User: The target is a DUF4325 domain-containing protein from a Bacillota bacterium. What site does this 91-residue minibinder start on?

Target sequence: MTTKRFNMAEEHELLITRQLGKKMKDQLVSKFTDNSQIEIIYLDFSNIIVLDFSWADEFVAKLAVELNANLHGEKALVVANCTDDQFENINAALLQRALTLTAEQEGKSFFIGDLKEPLLETLTWVGENSQVTARDLANHFGLAINTASNRLSELAKRRLLFRGETIMESGGKQFSYFPIRTSN

Starting binder: NRRRRRRRRREVIRRIAEHLIKLLRSGDQSDDGLEFIYRLTKIFIKYMRSTDGGPDDEDQRQVREILRLVRRVAGDNDDFDDLIRQLEELA

Predicted complex (target, then binder):
Amino acid sequence: MTTKRFNMAEEHELLITRQLGKKMKDQLVSKFTDNSQIEIIYLDFSNIIVLDFSWADEFVAKLAVELNANLHGEKALVVANCTDDQFENINAALLQRALTLTAEQEGKSFFIGDLKEPLLETLTWVGENSQVTARDLANHFGLAINTASNRLSELAKRRLLFRGETIMESGGKQFSYFPIRTSN
Amino acid sequence: NRRRRRRRRREVIRRIAEHLIKLLRSGDQSDDGLEFIYRLTKIFIKYMRSTDGGPDDEDQRQVREILRLVRRVAGDNDDFDDLIRQLEELA
């Protein structure tokens, strides 16, 4: 698992318009490498002057859609160091599309966008552990094992957790789930 | 901390105005350039209207320069008419 950090203010301090959002998204995606490792794409918005809804939708929300559709491999997005107004615009774009992203501010992780209470509780608890299985979650929350498995699988598909797998001697698969943690 | 938030907001407004003036002076009248200018002008107006205590003398000078430059860039393009009206109200 690796973290790739991107300074969003490197070429542009005004992140506005759909056209710039698409151009910058295409440029970011062109830097993605084809590898088998799980990646965290860390978007650092330090020093951005303004970020409007149109840019947020075209770059951030649409990239999240592509990642959820597995178009770029196993990558998770982290949005970091925005001002309140900037997070508000990104959050609005995510809500409109029923999306959720991991965010970071002052070294603390949280979630933005559309996330229902049971999924948030799951993410919070997994974040307190290094690694969990569906059985661990089921035992902790008093859930049926398949309910726990579906919940964790959904969170991994949304790129809010990472999933690892092992093939058991019986030929079945066992999955473990990992929180998104940036190394700094 | 009302004073610190006001200072930060004025700094953002000043940075927006400086960028907008540079873009207007550069003369990029491509569709993409004009869309960017339109959007940035709208954002500038929004920030100016939300400023506690109203615009100071420097803010008003920047508004008048931006208004002059927007009129020049717009020419016969009536898409800017509402923004021009709003800038006139701020001036």
């Amino acid at each position: 698992m690796t973290t790739k950090r991107f300074n969003m203010a490197e070429e542009h301090e005004l992140l506005i318009t759909r056209q710039l959002g698409k151009k910058m998204k295409d440029q970011l995606v062109s830097k993605f490498t084809d590898n088998s490792q799980i990646e965290i794409i860390y978007l650092d918005f330090s020093n951005i002057i303004v970020l409007d809804f149109s840019w947020a939708d075209e770059f951030v929300a649409k990239l999240a859609v592509e990642l959820n559709a597995n178009l770029h491999g196993e990558k998770a997005l982290v949005v970091a160091n925005c001002t309140d107004d900037q997070f508000e615009n990104i959050n609005a774009a995510l809500l409109q599309r029923a999306l959720t992203l991991t965010a970071e501010q002052e070294g603390k992780s949280f979630f933005i966008g559309d996330l229902k209470e049971p999924l948030l509780e799951t993410l919070t608890w997994v974040g307190e552990n290094s690694q969990v299985t569906a059985r661990d979650l089921a035992n902790h929350f008093g859930l049926a094992i398949n309910t726990a498995s579906n919940r964790l699988s959904e969170l991994a598909k949304r790129r809010l957790l990472f999933r690892g797998e092992t093939i058991m001697e019986s030929g079945g698969k066992q999955f473990s789930y990992f929180p998104i943690r940036t190394s700094n | 901390n009302r004073r610190r938030r006001r200072r930060r907001r004025r700094e953002v407004i000043r940075r927006i105005a400086e960028h907008l003036i540079k873009l207007l002076r550069s003369g990029d009248q491509s569709d993409d350039g004009l869309e960017f200018i339109y959007r940035l002008t709208k954002i500038f107006i929004k920030y100016m209207r939300s400023t506690d205590g109203g615009p100071d003398d420097e803010d008003q000078r920047q508004v008048r320069e931006i208004l002059r430059l927007v009129r020049r860039v717009a020419g016969d393009n009536d898409d800017f008419d509402d923004l021009i009206r709003q800038l006139e109200e701020l001036a």

Expert: It covers a patch formed mostly by loops, where the target's hydrophobic Leu14, Ile16, Ile49 and Val50 lie alongside polar Glu13, Thr17 and Gln19. The binder meets it with helices 1 and 2. All structures and outcomes here are computed predictions, not measurements. Each trial is compared with the working design, meaning the best binder so far.

User: Quick sanity check on p.His19Leu in the binder: gain, loss, or wash?

Expert: A large predicted loss. His19, on helix 1, rests against target Leu14. Leucine does too, and binder Ile16 gains contact with target Val50, so the contacts don't explain the drop. With target Glu13 nearby, this position may prefer a polar side chain.

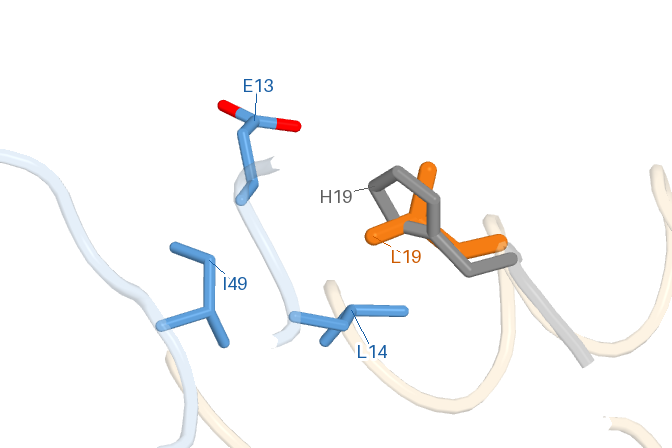
The p.His19Leu substitution, with the old side chain gray, the new one orange, and target Glu13, Leu14 and Ile49 blue. These views use one predicted model apiece and draw its polar contacts as dashes; the discussion ignores those that don't recur across predictions.

User: If the p.Glu35Asp variant were made, would it lose grip on the target?

Expert: No, its predicted grip stays about the same. Glu35, on helix 2, has no steady target contact, and the shorter aspartate only grazes target Thr17. The starting binder remains the working design.

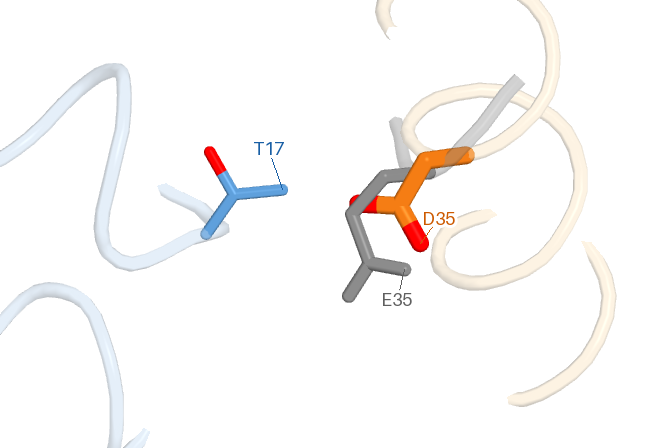
The p.Glu35Asp substitution with target Thr17.

User: Is p.Arg39Phe + p.Leu40Met + p.Ile43Val predicted to strengthen or weaken binding?

Expert: Predicted to weaken it greatly. On helix 2, Arg39 originally touches target Thr17, Leu40 meets target Leu14 and Ile16, and Ile43 meets target Ile16 and Val50. The variant cannot be placed reliably on the target, and no single substitution can be blamed.

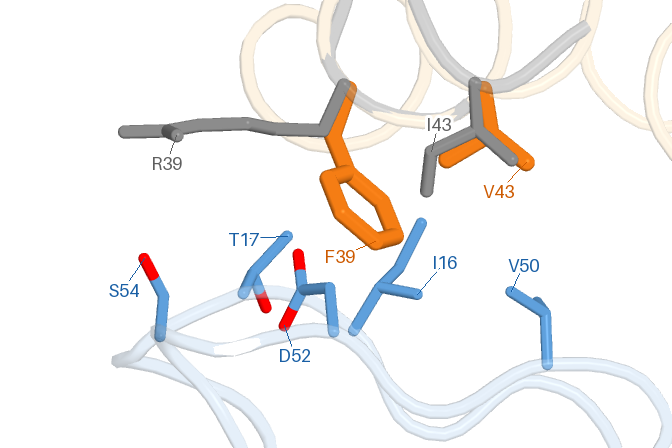
The p.Arg39Phe and p.Ile43Val substitutions laid onto the earlier pose, with target Ile16, Thr17, Val50, Asp52 and Ser54.

User: Is p.His19Arg a gain, a loss, or a wash?

Expert: A predicted gain. Arginine keeps histidine's contact with target Leu14, reaches target Ile49, and forms a salt bridge with target Glu13. Its long carbon stem and charged tip seem suited to a spot where hydrophobic surface borders an acid. Arg19 joins the working design.

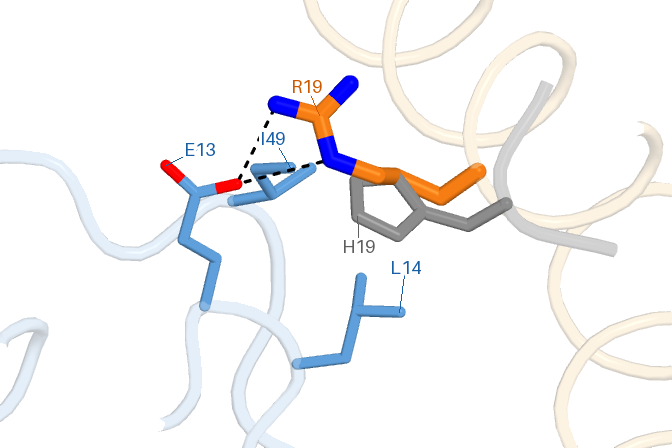
The p.His19Arg substitution with target Glu13, Leu14 and Ile49.

User: Would p.Arg15Ser + p.Phe36Asn + p.Leu40Gln lose grip on the target?

Expert: Yes, its grip is expected to loosen sharply. Binder Arg15 pairs with target Glu13 and lies against target Ile49, while binder Phe36 and Leu40 cover target Leu14 and Ile16. The variant has no dependable bound arrangement. Losing a charge and hydrophobic cover together is a plausible cause.

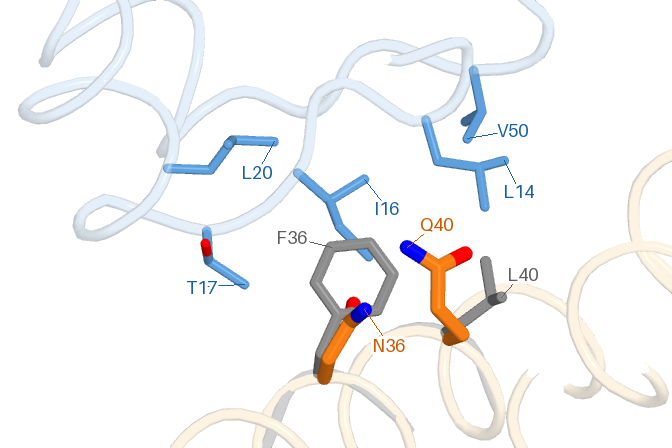
The p.Phe36Asn and p.Leu40Gln substitutions laid onto the earlier pose, with target Leu14, Ile16, Thr17, Leu20 and Val50.

User: Should p.Arg15Tyr + p.Phe36Met + p.Ile43Tyr strengthen or weaken binding?

Expert: It is predicted to weaken it greatly. The substitutions remove Arg15's salt bridge to target Glu13 and reshape two helix 2 side chains that touch target Ile16. The variant's placement is uncertain, so its new contacts are unknown.

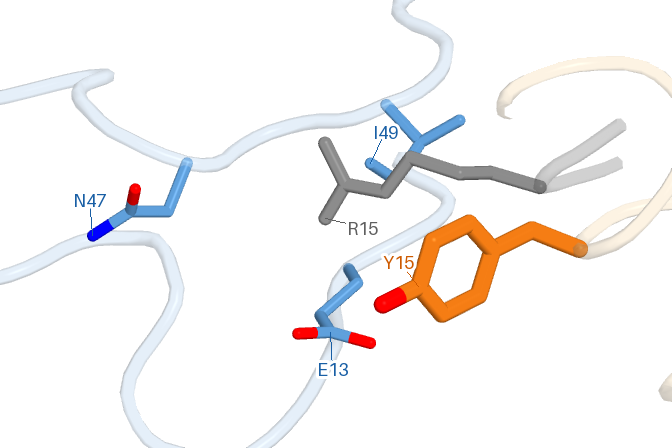
The p.Arg15Tyr substitution with target Glu13, Asn47 and Ile49.

User: Quick check on p.Arg39Leu: gain, loss, or wash?

Expert: A large computed loss. In the working design, Arg39 touches target Thr17, forms a salt bridge with target Asp52 and hydrogen-bonds to target Ser54. Leucine keeps only the first contact, suggesting that a purely hydrophobic side chain is a poor match for this polar edge.

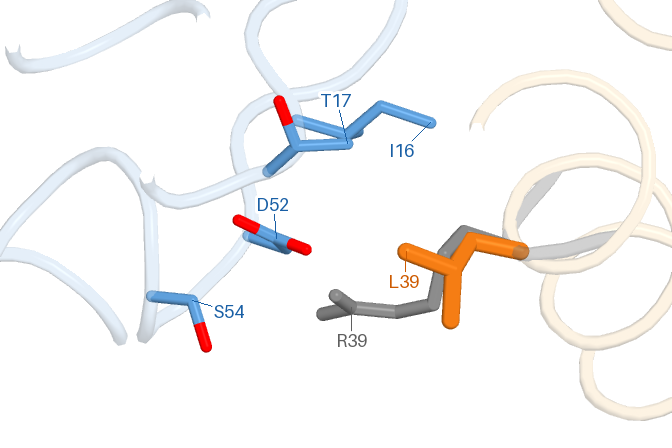
The p.Arg39Leu substitution with target Ile16, Thr17, Asp52 and Ser54.

User: If the binder carried p.Ile16Leu, would it lose grip?

Expert: No, its modelled grip is about the same. On helix 1, isoleucine skims target Ile49, whereas leucine settles against target Val50. Binder Arg15 also gains a hydrogen bond to the backbone of target Asn47. These changes bring no clear advantage, so the working design keeps isoleucine.

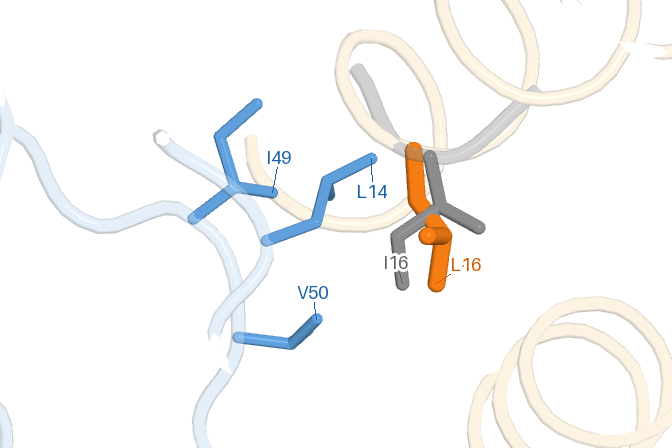
The p.Ile16Leu substitution with target Leu14, Ile49 and Val50.

User: Is p.Phe36Ala predicted to strengthen or weaken binding?

Expert: Predicted to weaken it severely. The Phe36 ring lies on target Leu14 and Ile16, and with only a methyl group left, the binder finds no convincing placement. Because this substitution comes alone, it points to the ring as a hydrophobic anchor.

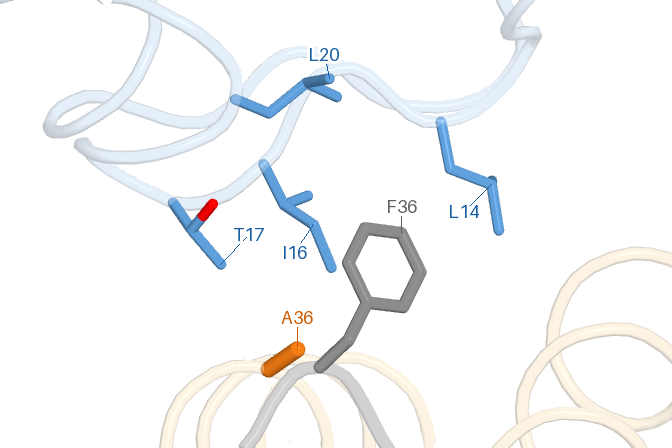
The p.Phe36Ala substitution with target Leu14, Ile16, Thr17 and Leu20.

User: What about p.Val12Tyr + p.Arg15Tyr + p.Arg19Phe: gain, loss, or wash?

Expert: A large predicted loss. On helix 1, Val12 brushes target Ile49, and both arginines pair with target Glu13. With aromatic rings at these positions, no reliable complex emerges. Lost charge pairing, added bulk or both could be responsible.

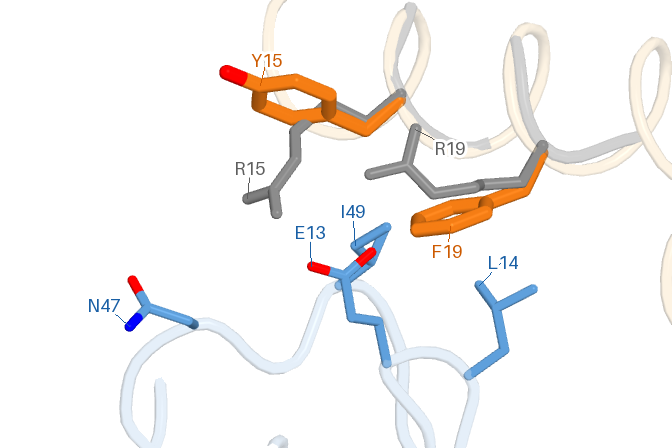
The p.Arg15Tyr and p.Arg19Phe substitutions laid onto the earlier pose, with target Glu13, Leu14, Asn47 and Ile49.

User: If p.Arg8Gln were made, would the binder lose grip?

Expert: No, its grip is predicted to tighten. Arg8, on helix 1, has no steady partner, but glutamine nestles against target Thr83 and Asp84 and hydrogen-bonds to the latter's backbone. Binder Arg4 gains a salt bridge to target Asp84, and binder Arg5 to target Asp85 and Glu88, although binder Arg39 eases off target Thr17. The smaller, neutral side chain may let the helix settle onto this acidic patch. Gln8 is carried forward.

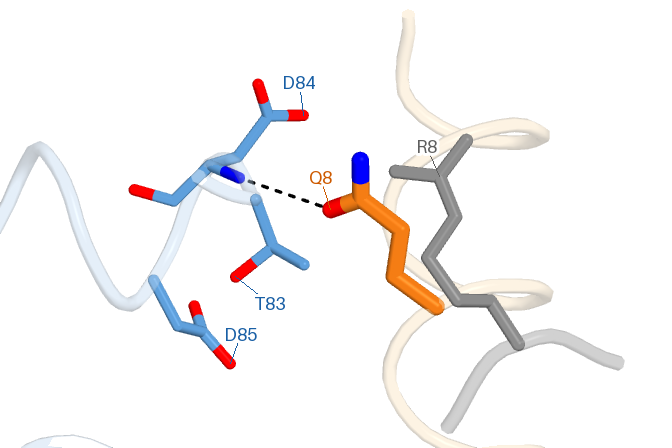
The p.Arg8Gln substitution with target Thr83, Asp84 and Asp85.

User: Is p.Arg39Glu expected to strengthen or weaken binding?

Expert: Neither; predicted binding stays about the same. Arg39 now only grazes target Ile16, Thr17 and Ser54. Glutamate rests against target Thr17, while binder Arg15 loses its salt bridge to target Glu13. Given the leucine result, polarity may matter more here than the sign of the charge, though the two trials start from different designs. Arg39 stays.

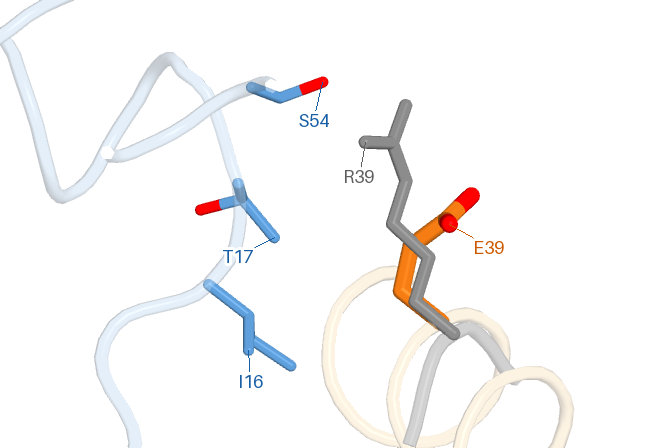
The p.Arg39Glu substitution with target Ile16, Thr17 and Ser54.

User: Quick check on p.Arg19Ile + p.Phe36Tyr + p.Tyr47Leu: gain, loss, or wash?

Expert: A large modelled loss. The substitutions remove the charge that pairs Arg19 with target Glu13, add a hydroxyl to the ring covering target Leu14 and Ile16, and remove the hydroxyl linking helix 2's Tyr47 to target Asp85. The resulting pose is unreliable, and the effects cannot be separated.

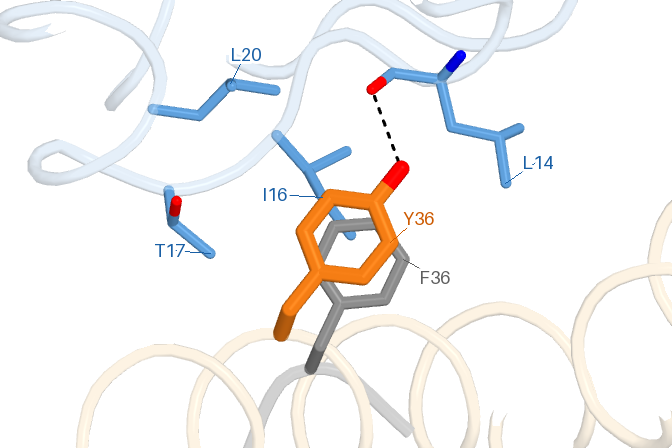
The p.Phe36Tyr substitution with target Leu14, Ile16, Thr17 and Leu20.

User: Would p.Arg5Gln + p.Gln8Phe + p.Arg15Met lose grip on the target?

Expert: Yes, its predicted grip loosens greatly. Binder Arg5 pairs with target Asp85 and Glu88, Gln8 bonds to the backbone of target Asp84, and Arg15 engages target Glu13, Asn47 and Ile49. The variant has no trustworthy placement, perhaps because helix 1 gives up several polar attachments at once.

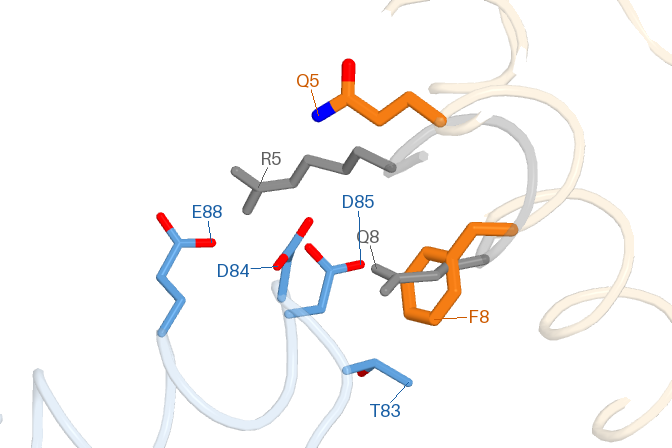
The p.Gln8Phe and p.Arg5Gln substitutions laid onto the earlier pose, with target Thr83, Asp84, Asp85 and Glu88.

User: Is p.Ile16Leu + p.Gln29Lys + p.Leu40Ala predicted to strengthen or weaken binding?

Expert: Predicted to strengthen it. Binder position 16 shifts its contact from target Val50 to Leu14, and position 29, in a loop, has no steady contact before or after. Ala40 only skims target Leu14 and Ile16, which Leu40 covered, while binder Arg39 gains packing against target Ile16 and Thr17.

The smaller alanine may let its neighbours repack, but the trial isolates no substitution, and p.Ile16Leu alone makes little difference in an earlier design. All three enter the working design.

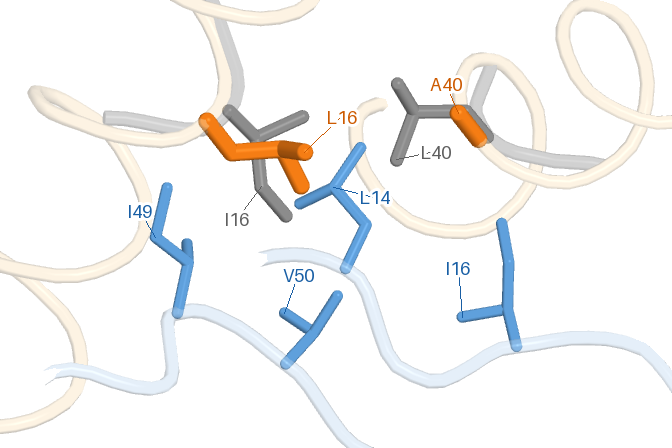
The p.Ile16Leu and p.Leu40Ala substitutions with target Leu14, Ile16, Ile49 and Val50.

User: Is p.Arg19Asn a gain, a loss, or a wash?

Expert: A predicted wash. In this working design, Arg19 touches target Leu14 without its earlier salt bridge. Asparagine contacts target Leu14 and Ile49, consistent with a polar side chain being enough here. Arg19 is retained.

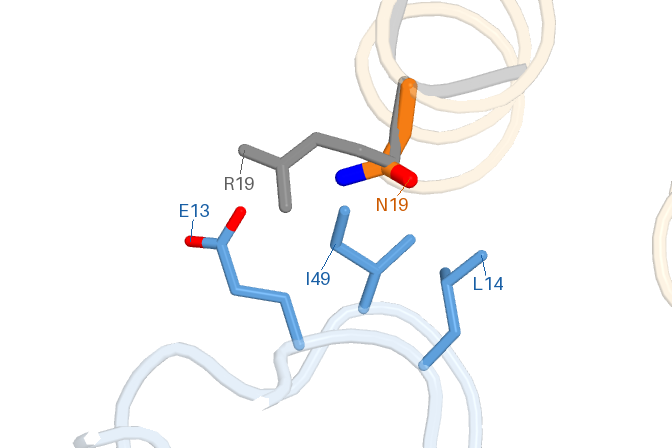
The p.Arg19Asn substitution with target Glu13, Leu14 and Ile49.

User: If p.Arg4Lys were made, would the binder lose grip?

Expert: No, its computed grip stays about level. Arg4, early in helix 1, forms a salt bridge with target Asp84, which lysine scarcely reaches. That bridge may be dispensable while a positive charge remains nearby. The working design is unchanged.

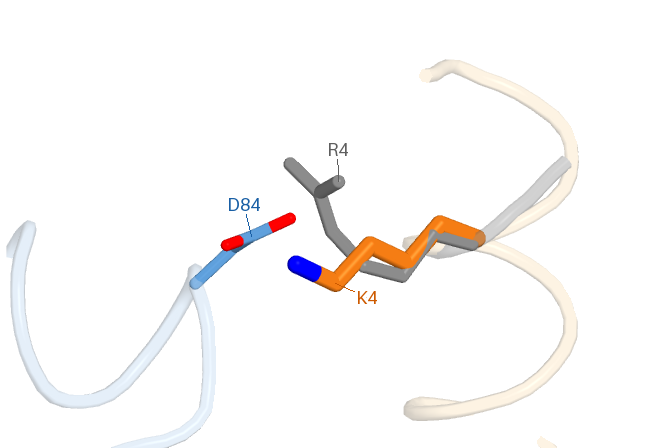
The p.Arg4Lys substitution with target Asp84.

User: Is p.Phe36Asp predicted to strengthen or weaken binding?

Expert: Predicted to weaken it greatly. Phenylalanine's contacts with target Leu14 and Ile16 disappear and the binder shifts. Aspartate instead touches target Thr17 and Arg18 and hydrogen-bonds to the backbone of target Arg18 and Gln19. Binder Val12 gains contact with target Ile49, and binder Arg19 with target Ile16 and the Leu14 backbone, but binder Arg4 and Arg5 lose their salt bridges. The new contacts apparently cannot replace the hydrophobic anchor, and Phe36 stays.

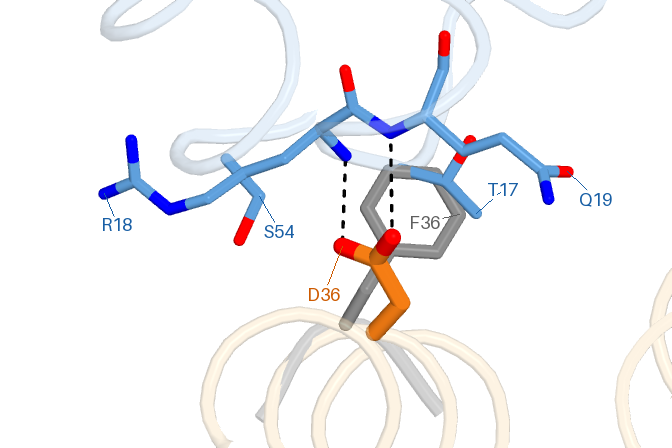
The p.Phe36Asp substitution, with the old binder laid onto the new pose, beside target Thr17, Arg18, Gln19 and Ser54.

User: Which design comes out best overall?

Expert: The one carrying p.Arg8Gln + p.Ile16Leu + p.His19Arg + p.Gln29Lys + p.Leu40Ala. It is predicted to bind far better than the start, with a confidently modelled interface.

Final binder: NRRRRRRQRREVIRRLAERLIKLLRSGDKSDDGLEFIYRATKIFIKYMRSTDGGPDDEDQRQVREILRLVRRVAGDNDDFDDLIRQLEELA

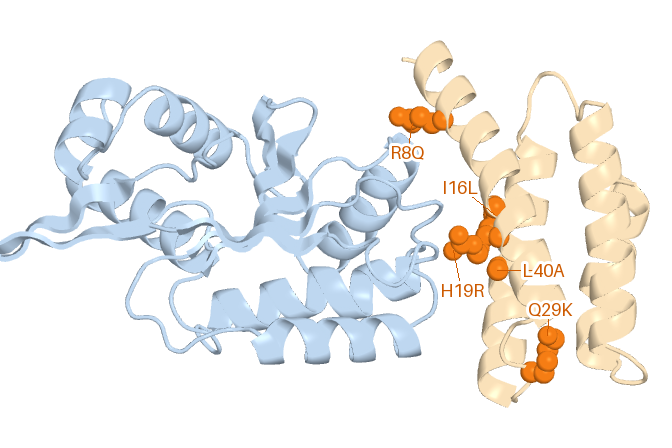
The whole final complex, with the target pale blue, the binder pale orange, and side chains that differ from the start as orange spheres.

User: What does this target want from a binder?

Expert: The predictions favor a hydrophobic centre with polar flanks. Binder Phe36 covers target Leu14 and Ile16, while binder Leu16 and Ile43 add aliphatic packing. Position 40 can be small, at least alongside its accompanying substitutions.

On helix 1, they favor glutamine at position 8 against target Thr83 and Asp84, with positive side chains at positions 4, 5 and 9 facing target Asp84, Asp85 and Glu88, and Arg15 facing target Glu13. On helix 2, Asp32 and Tyr47 hydrogen-bond to target Gln19 and Asp85 respectively, though neither is tested alone.

Binder positions 19 and 39 appear to want polar side chains: arginine or asparagine at 19, and arginine or glutamate at 39. The predictions favor avoiding leucine at either position, a small or charged residue at 36, and the replacement of several established polar or central contacts at once.